# Side-chain swaps in a minibinder against an Hpt domain-containing protein

The target is an Hpt domain-containing protein from Micrococcaceae.

Target sequence: MPLVDATVLEELEDELAGSGLAQRFARDYTAMWDQRYTRLAAAVESQDRASALDAVISLKITSAMVGGLRLAKLAELLEAVIRRGDFGEGQLLMGRVAEDGGQTVSELQATYILEND

Starting binder sequence: SKKRIKRRLKALIKSLGVKDEFFDFVFDDDDDDDDEAERILERLEDGDEKQDLLQDARMVLEALRAA

This is the structural model for those sequences.
């Protein structure tokens, strides 16, 4: 079962008048994944609540916008955990973030990016 | 949905350390939220930190303006 709901980007592309912006948004998301994950993981490990919130909110919102709805829900759970200061649970969730993020990036690459390679 | 994109953009900008009192002031008016967001992002992008997170916020602002 795919983690990316393709109808999300299709609806966004319709709203953006077929400008190719949705494809660029997916490309930017996948290109930034390693940096985004690394920032979040470092902040959670160091128990830096402010930095972790910065990173997880960005993860949640960008994932939702590219249709990665399962990852967006996971980010929402992690955000709540970080807000209450539970970095032990936060660290456990980071394994799932890495797994779901990798699959989300792979799905976006297969659908929107690698067809022209 | 333009309203949902606006809420997402506000959340990103707030998470980047803009003071709540400054943020509330510049986002109280509904019609010019994208222009206010542009000014805030330009100021933060002139700084030195969080450029990867600012790139995410920039993309959301672009979606808001296109919608």
């Amino acid at each position: 079962m795919p983690l990316v709901d393709a109808t999300v980007l299709e609806e966004l592309e319709d709203e953006l008048a077929g400008s190719g912006l949705a494809q660029r948004f997916a490309r930017d998301y996948t290109a930034m994944w390693d940096q985004r994950y690394t920032r979040l993981a470092a902040a959670v490990e160091s128990q830096d609540r402010a930095s972790a919130l910065d990173a997880v909110i960005s993860l949640k919102i960008t994932s939702a916008m590219v249709g990665g709805l399962r990852l967006a829900k996971l980010a929402e759970l992690l955000e709540a955990v970080i807000r209450r200061g539970d970095f032990g649970e936060g660290q456990l969730l980071m394994g799932r973030v890495a797994e779901d993020g990798g699959q989300t990036v792979s799905e976006l690459q297969a659908t929107y990016i690698l067809e022209n390679d | 949905s333009k309203k949902r994109i606006k809420r997402r953009l506000k959340a990103l900008i707030k998470s980047l350390g803009v003071k709540d009192e400054f943020f509330d002031f510049v986002f109280d008016d509904d019609d010019d939220d994208d222009d206010e967001a542009e000014r805030i992002l330009e100021r933060l992008e002139d700084g030195d930190e969080k450029q990867d997170l600012l790139q995410d916020a920039r993309m959301v602002l672009e979606a808001l303006r296109a919608a």

All structures and outcomes described here are computed predictions, and none has been tested in the laboratory.

## 1. Proline in place of Gln51

Proline in place of binder Gln51 is predicted to be deleterious. The glutamine, at the start of helix 4, has no stable contact with the target, yet the proline variant cannot be placed with confidence. Lost side-chain contacts do not explain this, although proline may restrict the backbone next to residues that do meet the target. The starting design remains the template, the design on which the next swap is made and against which it is judged.

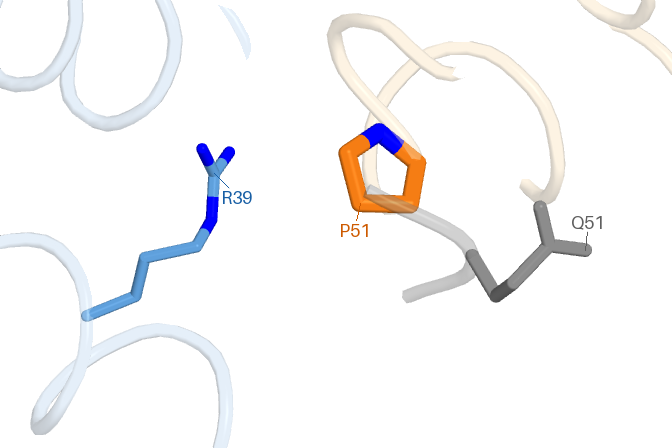
Proline in place of binder Gln51 near target Arg39, with the old side chain in gray, the new one in orange and the target residue in blue. Throughout, dashed lines are the polar contacts of just the one model drawn; a bond that most other predictions lack is treated as absent in the text.

## 2. Methionine in place of Ile5

With methionine in place of Ile5 in binder helix 1, predicted affinity is about the same. The isoleucine has no consistent partner, and the longer methionine only grazes target Leu12. So marginal a hydrophobic contact probably buries too little surface to matter, and the swap is not kept.

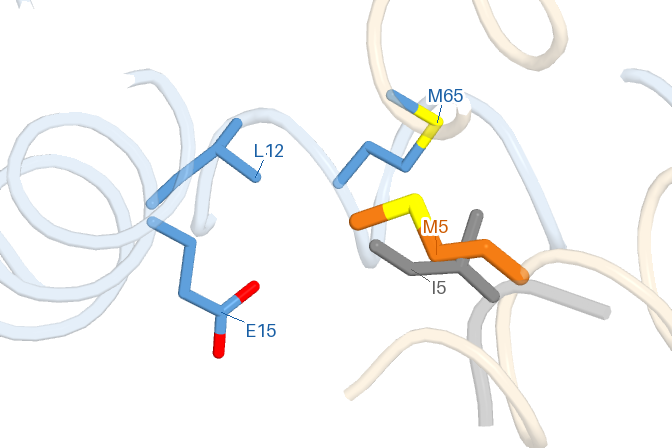
Methionine in place of binder Ile5, with target Leu12, Glu15 and Met65.

## 3. Alanine in place of Lys50

Alanine in place of binder Lys50 is expected to reduce affinity. From the loop before helix 4, the lysine forms a salt bridge with target Asp54. Alanine has neither the charge nor the reach to do so, which may be why the variant has no well-defined position on the target. The template keeps its lysine.

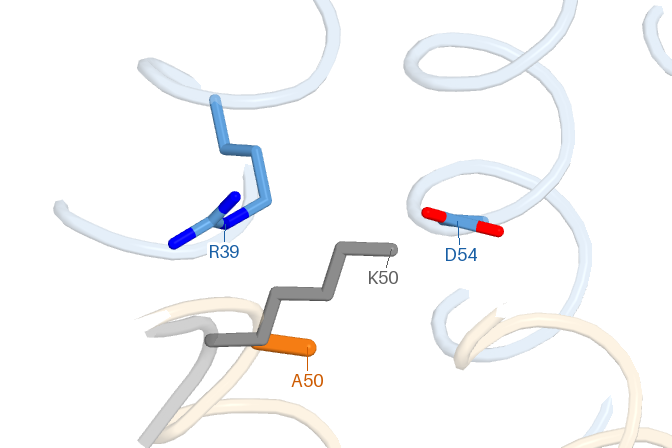
Alanine in place of binder Lys50, overlaid on the template's pose beside target Arg39 and Asp54.

## 4. Isoleucine in place of Val60

The predicted effect of isoleucine in place of Val60, in binder helix 4, is negative. The valine lightly touches target Ile61 and Met65, whereas the variant yields no reliable complex. Although isoleucine matches the hydrophobic character of this patch, its extra carbon may be hard to accommodate. Valine stays.

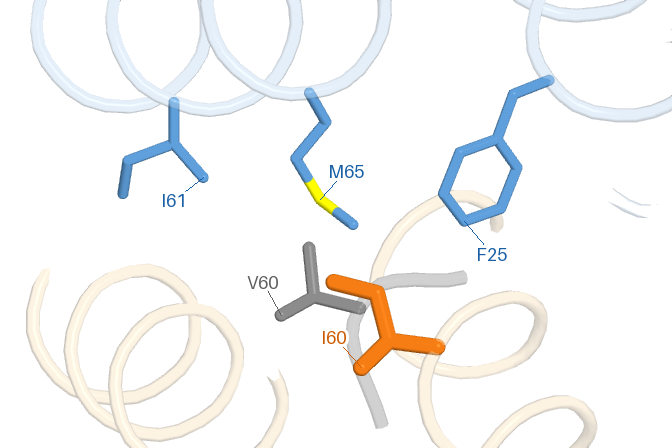
Isoleucine in place of binder Val60, with target Phe25, Ile61 and Met65.

## 5. Isoleucine in place of Arg4

Isoleucine in place of Arg4, in binder helix 1, is expected to enhance affinity. Neither residue makes a lasting contact with the target. The only new feature lies elsewhere, where binder Glu62 comes close to target Asp28, and such a pairing of like charges is normally unfavorable. The contacts therefore do not explain the gain from trading a charged side chain for a hydrophobic one. The Ile4 variant becomes the template.

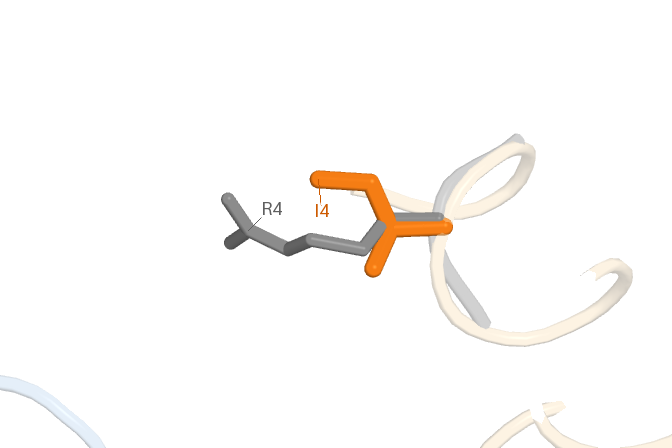
Isoleucine in place of binder Arg4, with no target residue near enough to be drawn.

## 6. Aspartate in place of Ser15

With aspartate in place of Ser15 in binder helix 1, predicted affinity is much lower. The serine brushes target Asp54 and Ile57, and the variant's placement is uncertain. A carboxylate here would sit between a like charge and a hydrophobic side chain, a plausible reason for the loss. The template is unchanged.

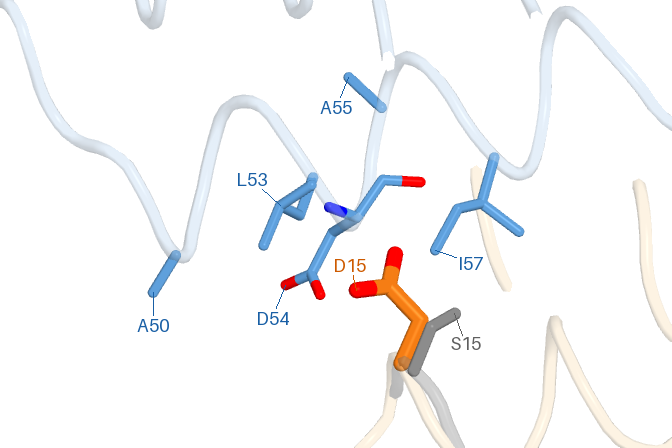
Aspartate in place of binder Ser15, overlaid on the template's pose near target Ala50, Leu53, Asp54, Ala55 and Ile57.

## 7. Methionine in place of Arg8

Methionine in place of binder Arg8 is predicted to be strongly deleterious. This helix 1 arginine rests against target Ile61, and no dependable arrangement emerges without it. Methionine should also be able to pack against an isoleucine, so that contact alone does not account for the result. Arginine's length or charge may matter, and it is retained.

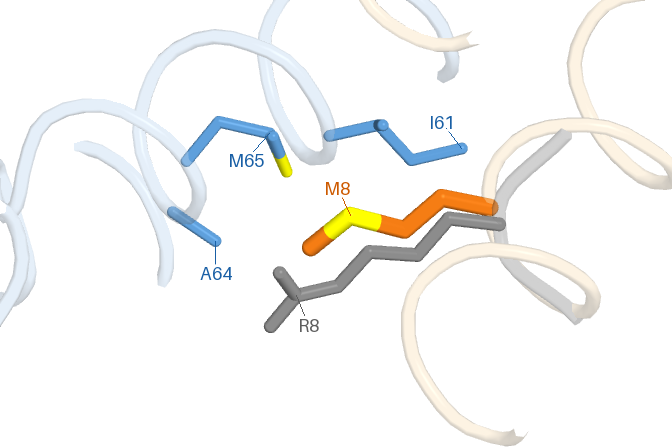
Methionine in place of binder Arg8, superimposed on the template's pose with target Ile61, Ala64 and Met65.

## 8. Proline in place of Asp52

Proline in place of Asp52, early in binder helix 4, has a large negative predicted effect. The aspartate lies against target Arg39 and forms a salt bridge with it, while the variant cannot be positioned reliably. Proline both removes the charge and constrains the backbone, and this step cannot separate the two effects. The swap is discarded.

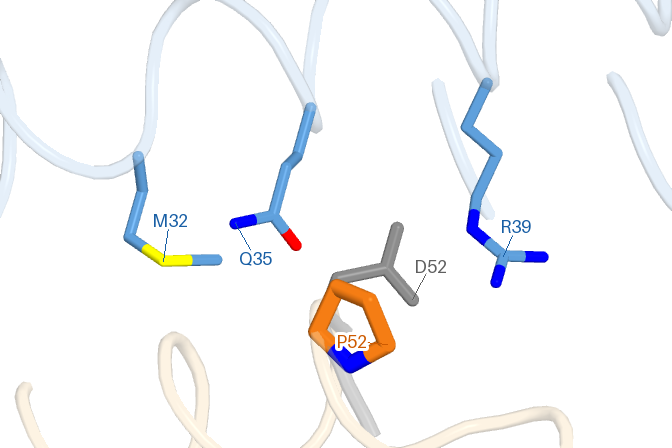
Proline in place of binder Asp52, overlaid on the template's pose with target Met32, Gln35 and Arg39.

## 9. Asparagine in place of Asp52

Asparagine in place of binder Asp52 is expected to reduce affinity sharply. The neutral amide is close to aspartate in size and shape but cannot form the salt bridge with target Arg39, and the modelled complex is again uncertain. Since this conservative swap also fares so poorly, the negative charge appears to be what the position needs. Asp52 stays in the template.

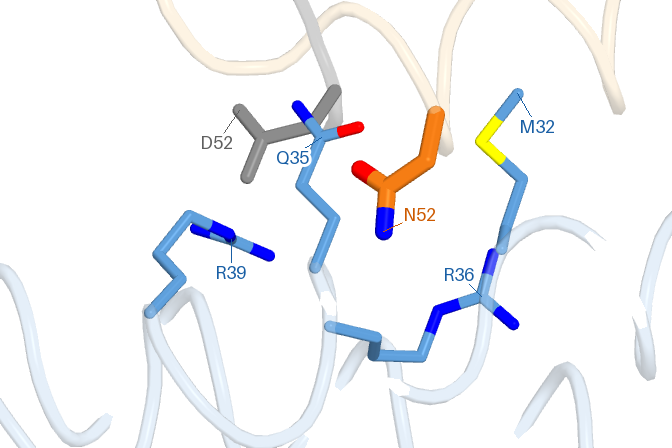
Asparagine in place of binder Asp52, with target Met32, Gln35, Arg36 and Arg39.

## 10. Lysine in place of Leu53

With lysine in place of Leu53 in binder helix 4, predicted affinity is far lower. The leucine nestles against target Arg39 and Asp54. Lysine could in principle pair with that aspartate, but no clear binding mode results. Repulsion from the arginine or the loss of leucine's branched nonpolar surface may be responsible. The swap is not carried forward.

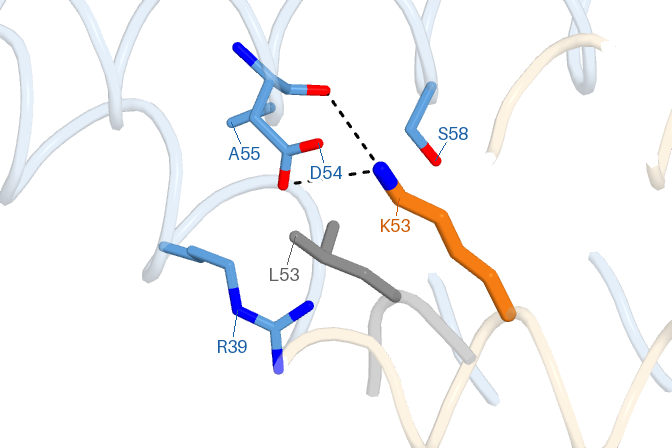
Lysine in place of binder Leu53, with target Arg39, Asp54, Ala55 and Ser58.

## 11. Alanine in place of Lys50

Alanine in place of binder Lys50, now on the template carrying Ile4, is predicted to be highly deleterious. As in step 3, the swap removes the loop's salt bridge to target Asp54 and leaves the binder's position in doubt. A loss on both backgrounds suggests that the lysine helps to hold this arrangement, and it is kept.

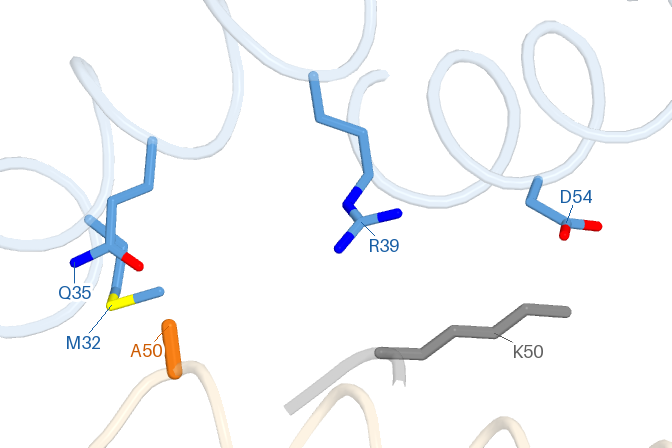
Alanine in place of binder Lys50, superimposed on the template's pose with target Met32, Gln35, Arg39 and Asp54.

## 12. Proline in place of Leu12

The predicted effect of proline in place of binder Leu12 is strongly negative. The leucine extends from helix 1 to cover target Ile57, Ser58 and Ile61, and the variant finds no convincing fit. Proline offers less hydrophobic surface and lacks the amide hydrogen that a helix needs, so both packing and fold may suffer. The template stands.

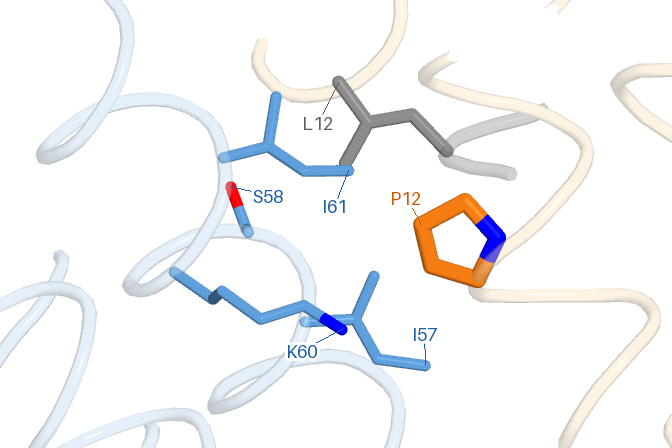
Proline in place of binder Leu12, overlaid on the template's pose with target Ile57, Ser58, Lys60 and Ile61.

## 13. Alanine in place of Leu53

Alanine in place of binder Leu53 is expected to reduce affinity greatly. A methyl group is unlikely to fill the space that leucine occupies against target Arg39 and Asp54, and the complex is poorly defined. Because alanine adds no charge and favors helices, lost packing is the likeliest cause. Leucine is retained.

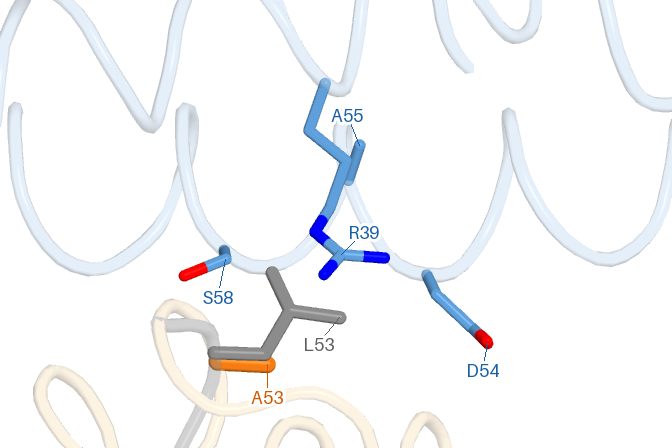
Alanine in place of binder Leu53, overlaid on the template's pose with target Arg39, Asp54, Ala55 and Ser58.

## 14. Histidine in place of Leu53

Histidine in place of binder Leu53 gives much lower predicted affinity. Its flat, polar ring replaces the aliphatic group that meets target Arg39 and Asp54, and the variant has no trustworthy placement. With charged, small and aromatic replacements all disfavored, the site seems to depend on leucine's combination of shape and hydrophobicity. The template does not change.

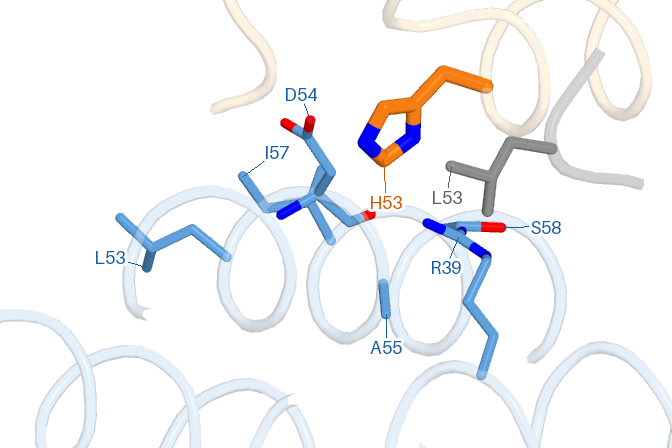
Histidine in place of binder Leu53, with target residues including Arg39, Asp54, Ile57 and Ser58.

## 15. Leucine in place of Ala67

Leucine in place of Ala67, the binder's C-terminal residue, is predicted to be neutral. Where alanine just reaches target Leu16, leucine packs against both Glu15 and Leu16 of the target. The added contact may count for little because chain ends tend to be mobile and exposed. The swap is not adopted.

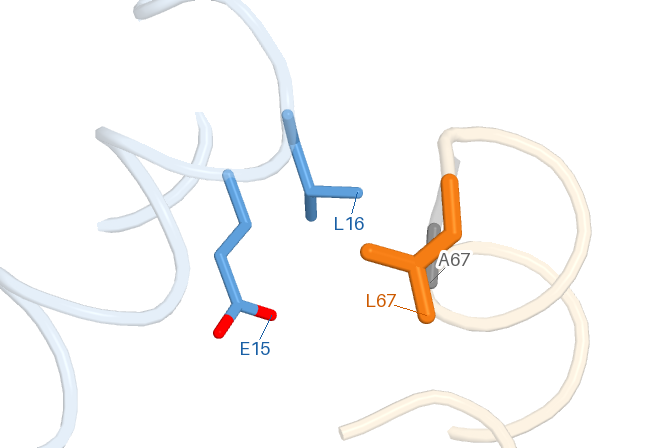
Leucine in place of binder Ala67, with target Glu15 and Leu16.

## 16. Lysine in place of Ser15

Lysine in place of binder Ser15 has a large negative predicted effect. The serine's slight contact with target Asp54 and Ile57 gives way to an uncertain complex, even though lysine complements the aspartate's charge. Both charges are now disfavored here, so repulsion, as proposed in step 6, cannot be a general explanation. The position more probably needs a small, uncharged side chain, and serine stays.

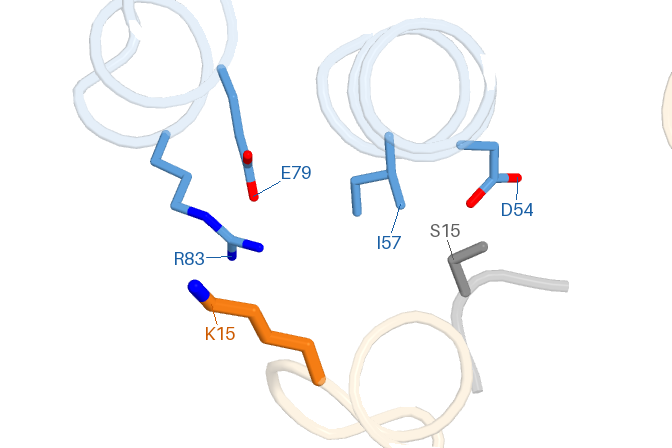
Lysine in place of binder Ser15, superimposed on the template's pose with target Asp54, Ile57, Glu79 and Arg83.

## 17. Valine in place of Ala66

Valine in place of Ala66, at the end of binder helix 4, leaves predicted affinity essentially unchanged. Both side chains sit against target Leu16, and the bulkier valine reaches no new partner. The site appears to tolerate either small nonpolar residue, and the template keeps alanine.

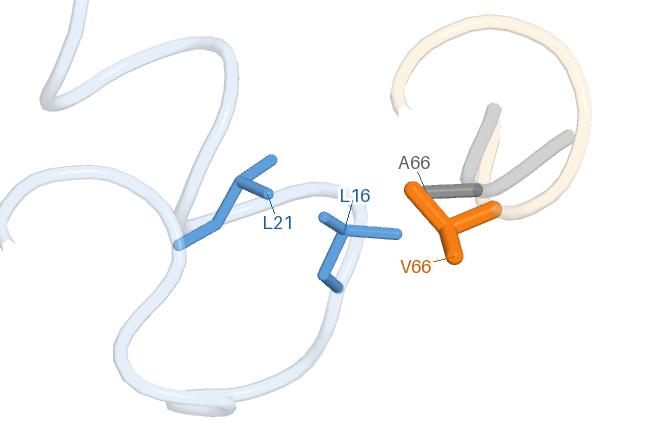
Valine in place of binder Ala66, with target Leu16 and Leu21.

## 18. Glutamate in place of Gln55

Glutamate in place of Gln55, in binder helix 4, is expected to enhance affinity greatly. The glutamine packs against target Met32, whereas the glutamate forms salt bridges with target Arg36 and Arg39. The two side chains are nearly the same size, so the gain probably stems from adding a negative charge beside these arginines.

The binder also shifts on the target. Near its N-terminus, Lys2 now meets target Leu16, Lys3 makes a backbone hydrogen bond with target Glu15, and Ile4 lies against target Glu11. In exchange, binder Arg8 leaves target Ile61, and binder Leu12 leaves target Ile57 and Ser58. This rearrangement may contribute alongside the salt bridges. The swap is kept.

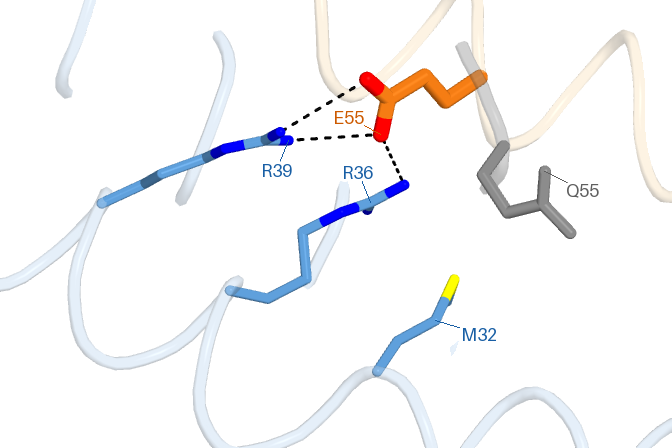
Glutamate in place of binder Gln55, with target Met32, Arg36 and Arg39.

## The resulting design and the target's preferences

The best design overall has isoleucine in place of Arg4 and glutamate in place of Gln55. Its predicted affinity is far higher than that of the starting binder, and its interface is modelled with confidence.

Final binder sequence: SKKIIKRRLKALIKSLGVKDEFFDFVFDDDDDDDDEAERILERLEDGDEKQDLLEDARMVLEALRAA

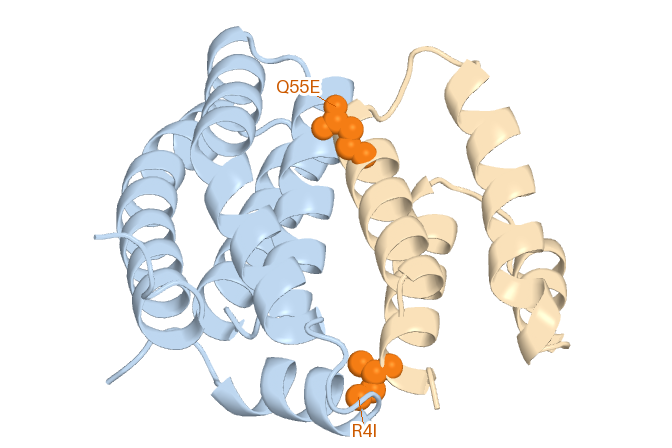
The whole final complex, with the target in pale blue, the binder in pale orange and the changed side chains, Ile4 and Glu55, as orange spheres.

The predictions favor an acidic face on binder helix 4, directed at target Arg36 and Arg39. Binder Asp52 and Glu55 each pair with both arginines, and at each position the carboxylate is strongly preferred to the matching amide. Binder Asp56, which no step varies, adds a salt bridge to target Arg36 and a hydrogen bond to target Ser58.

Around these charges, the predictions favor nonpolar packing. Binder position 53 calls for leucine, which in the final complex lies against target Ile57 and Ser58. Binder Leu12 meets target Ile61, and binder Val60 and Arg8 meet target Met65. Isoleucine is preferred to arginine at binder position 4 and ends up against target Glu11, Leu12 and Glu15, although its predicted benefit appears before those contacts do.

The swaps to avoid, according to the predictions, are proline at binder positions 12, 51 and 52, methionine at 8, isoleucine at 60, a neutral residue at 52, and lysine, alanine or histidine at 53. A charge at binder position 15 and alanine at 50 are also disfavored, though both results precede the shift in pose and neither position is among the final contacts. Larger hydrophobic residues at binder positions 66 and 67, like methionine at 5, bring no predicted gain.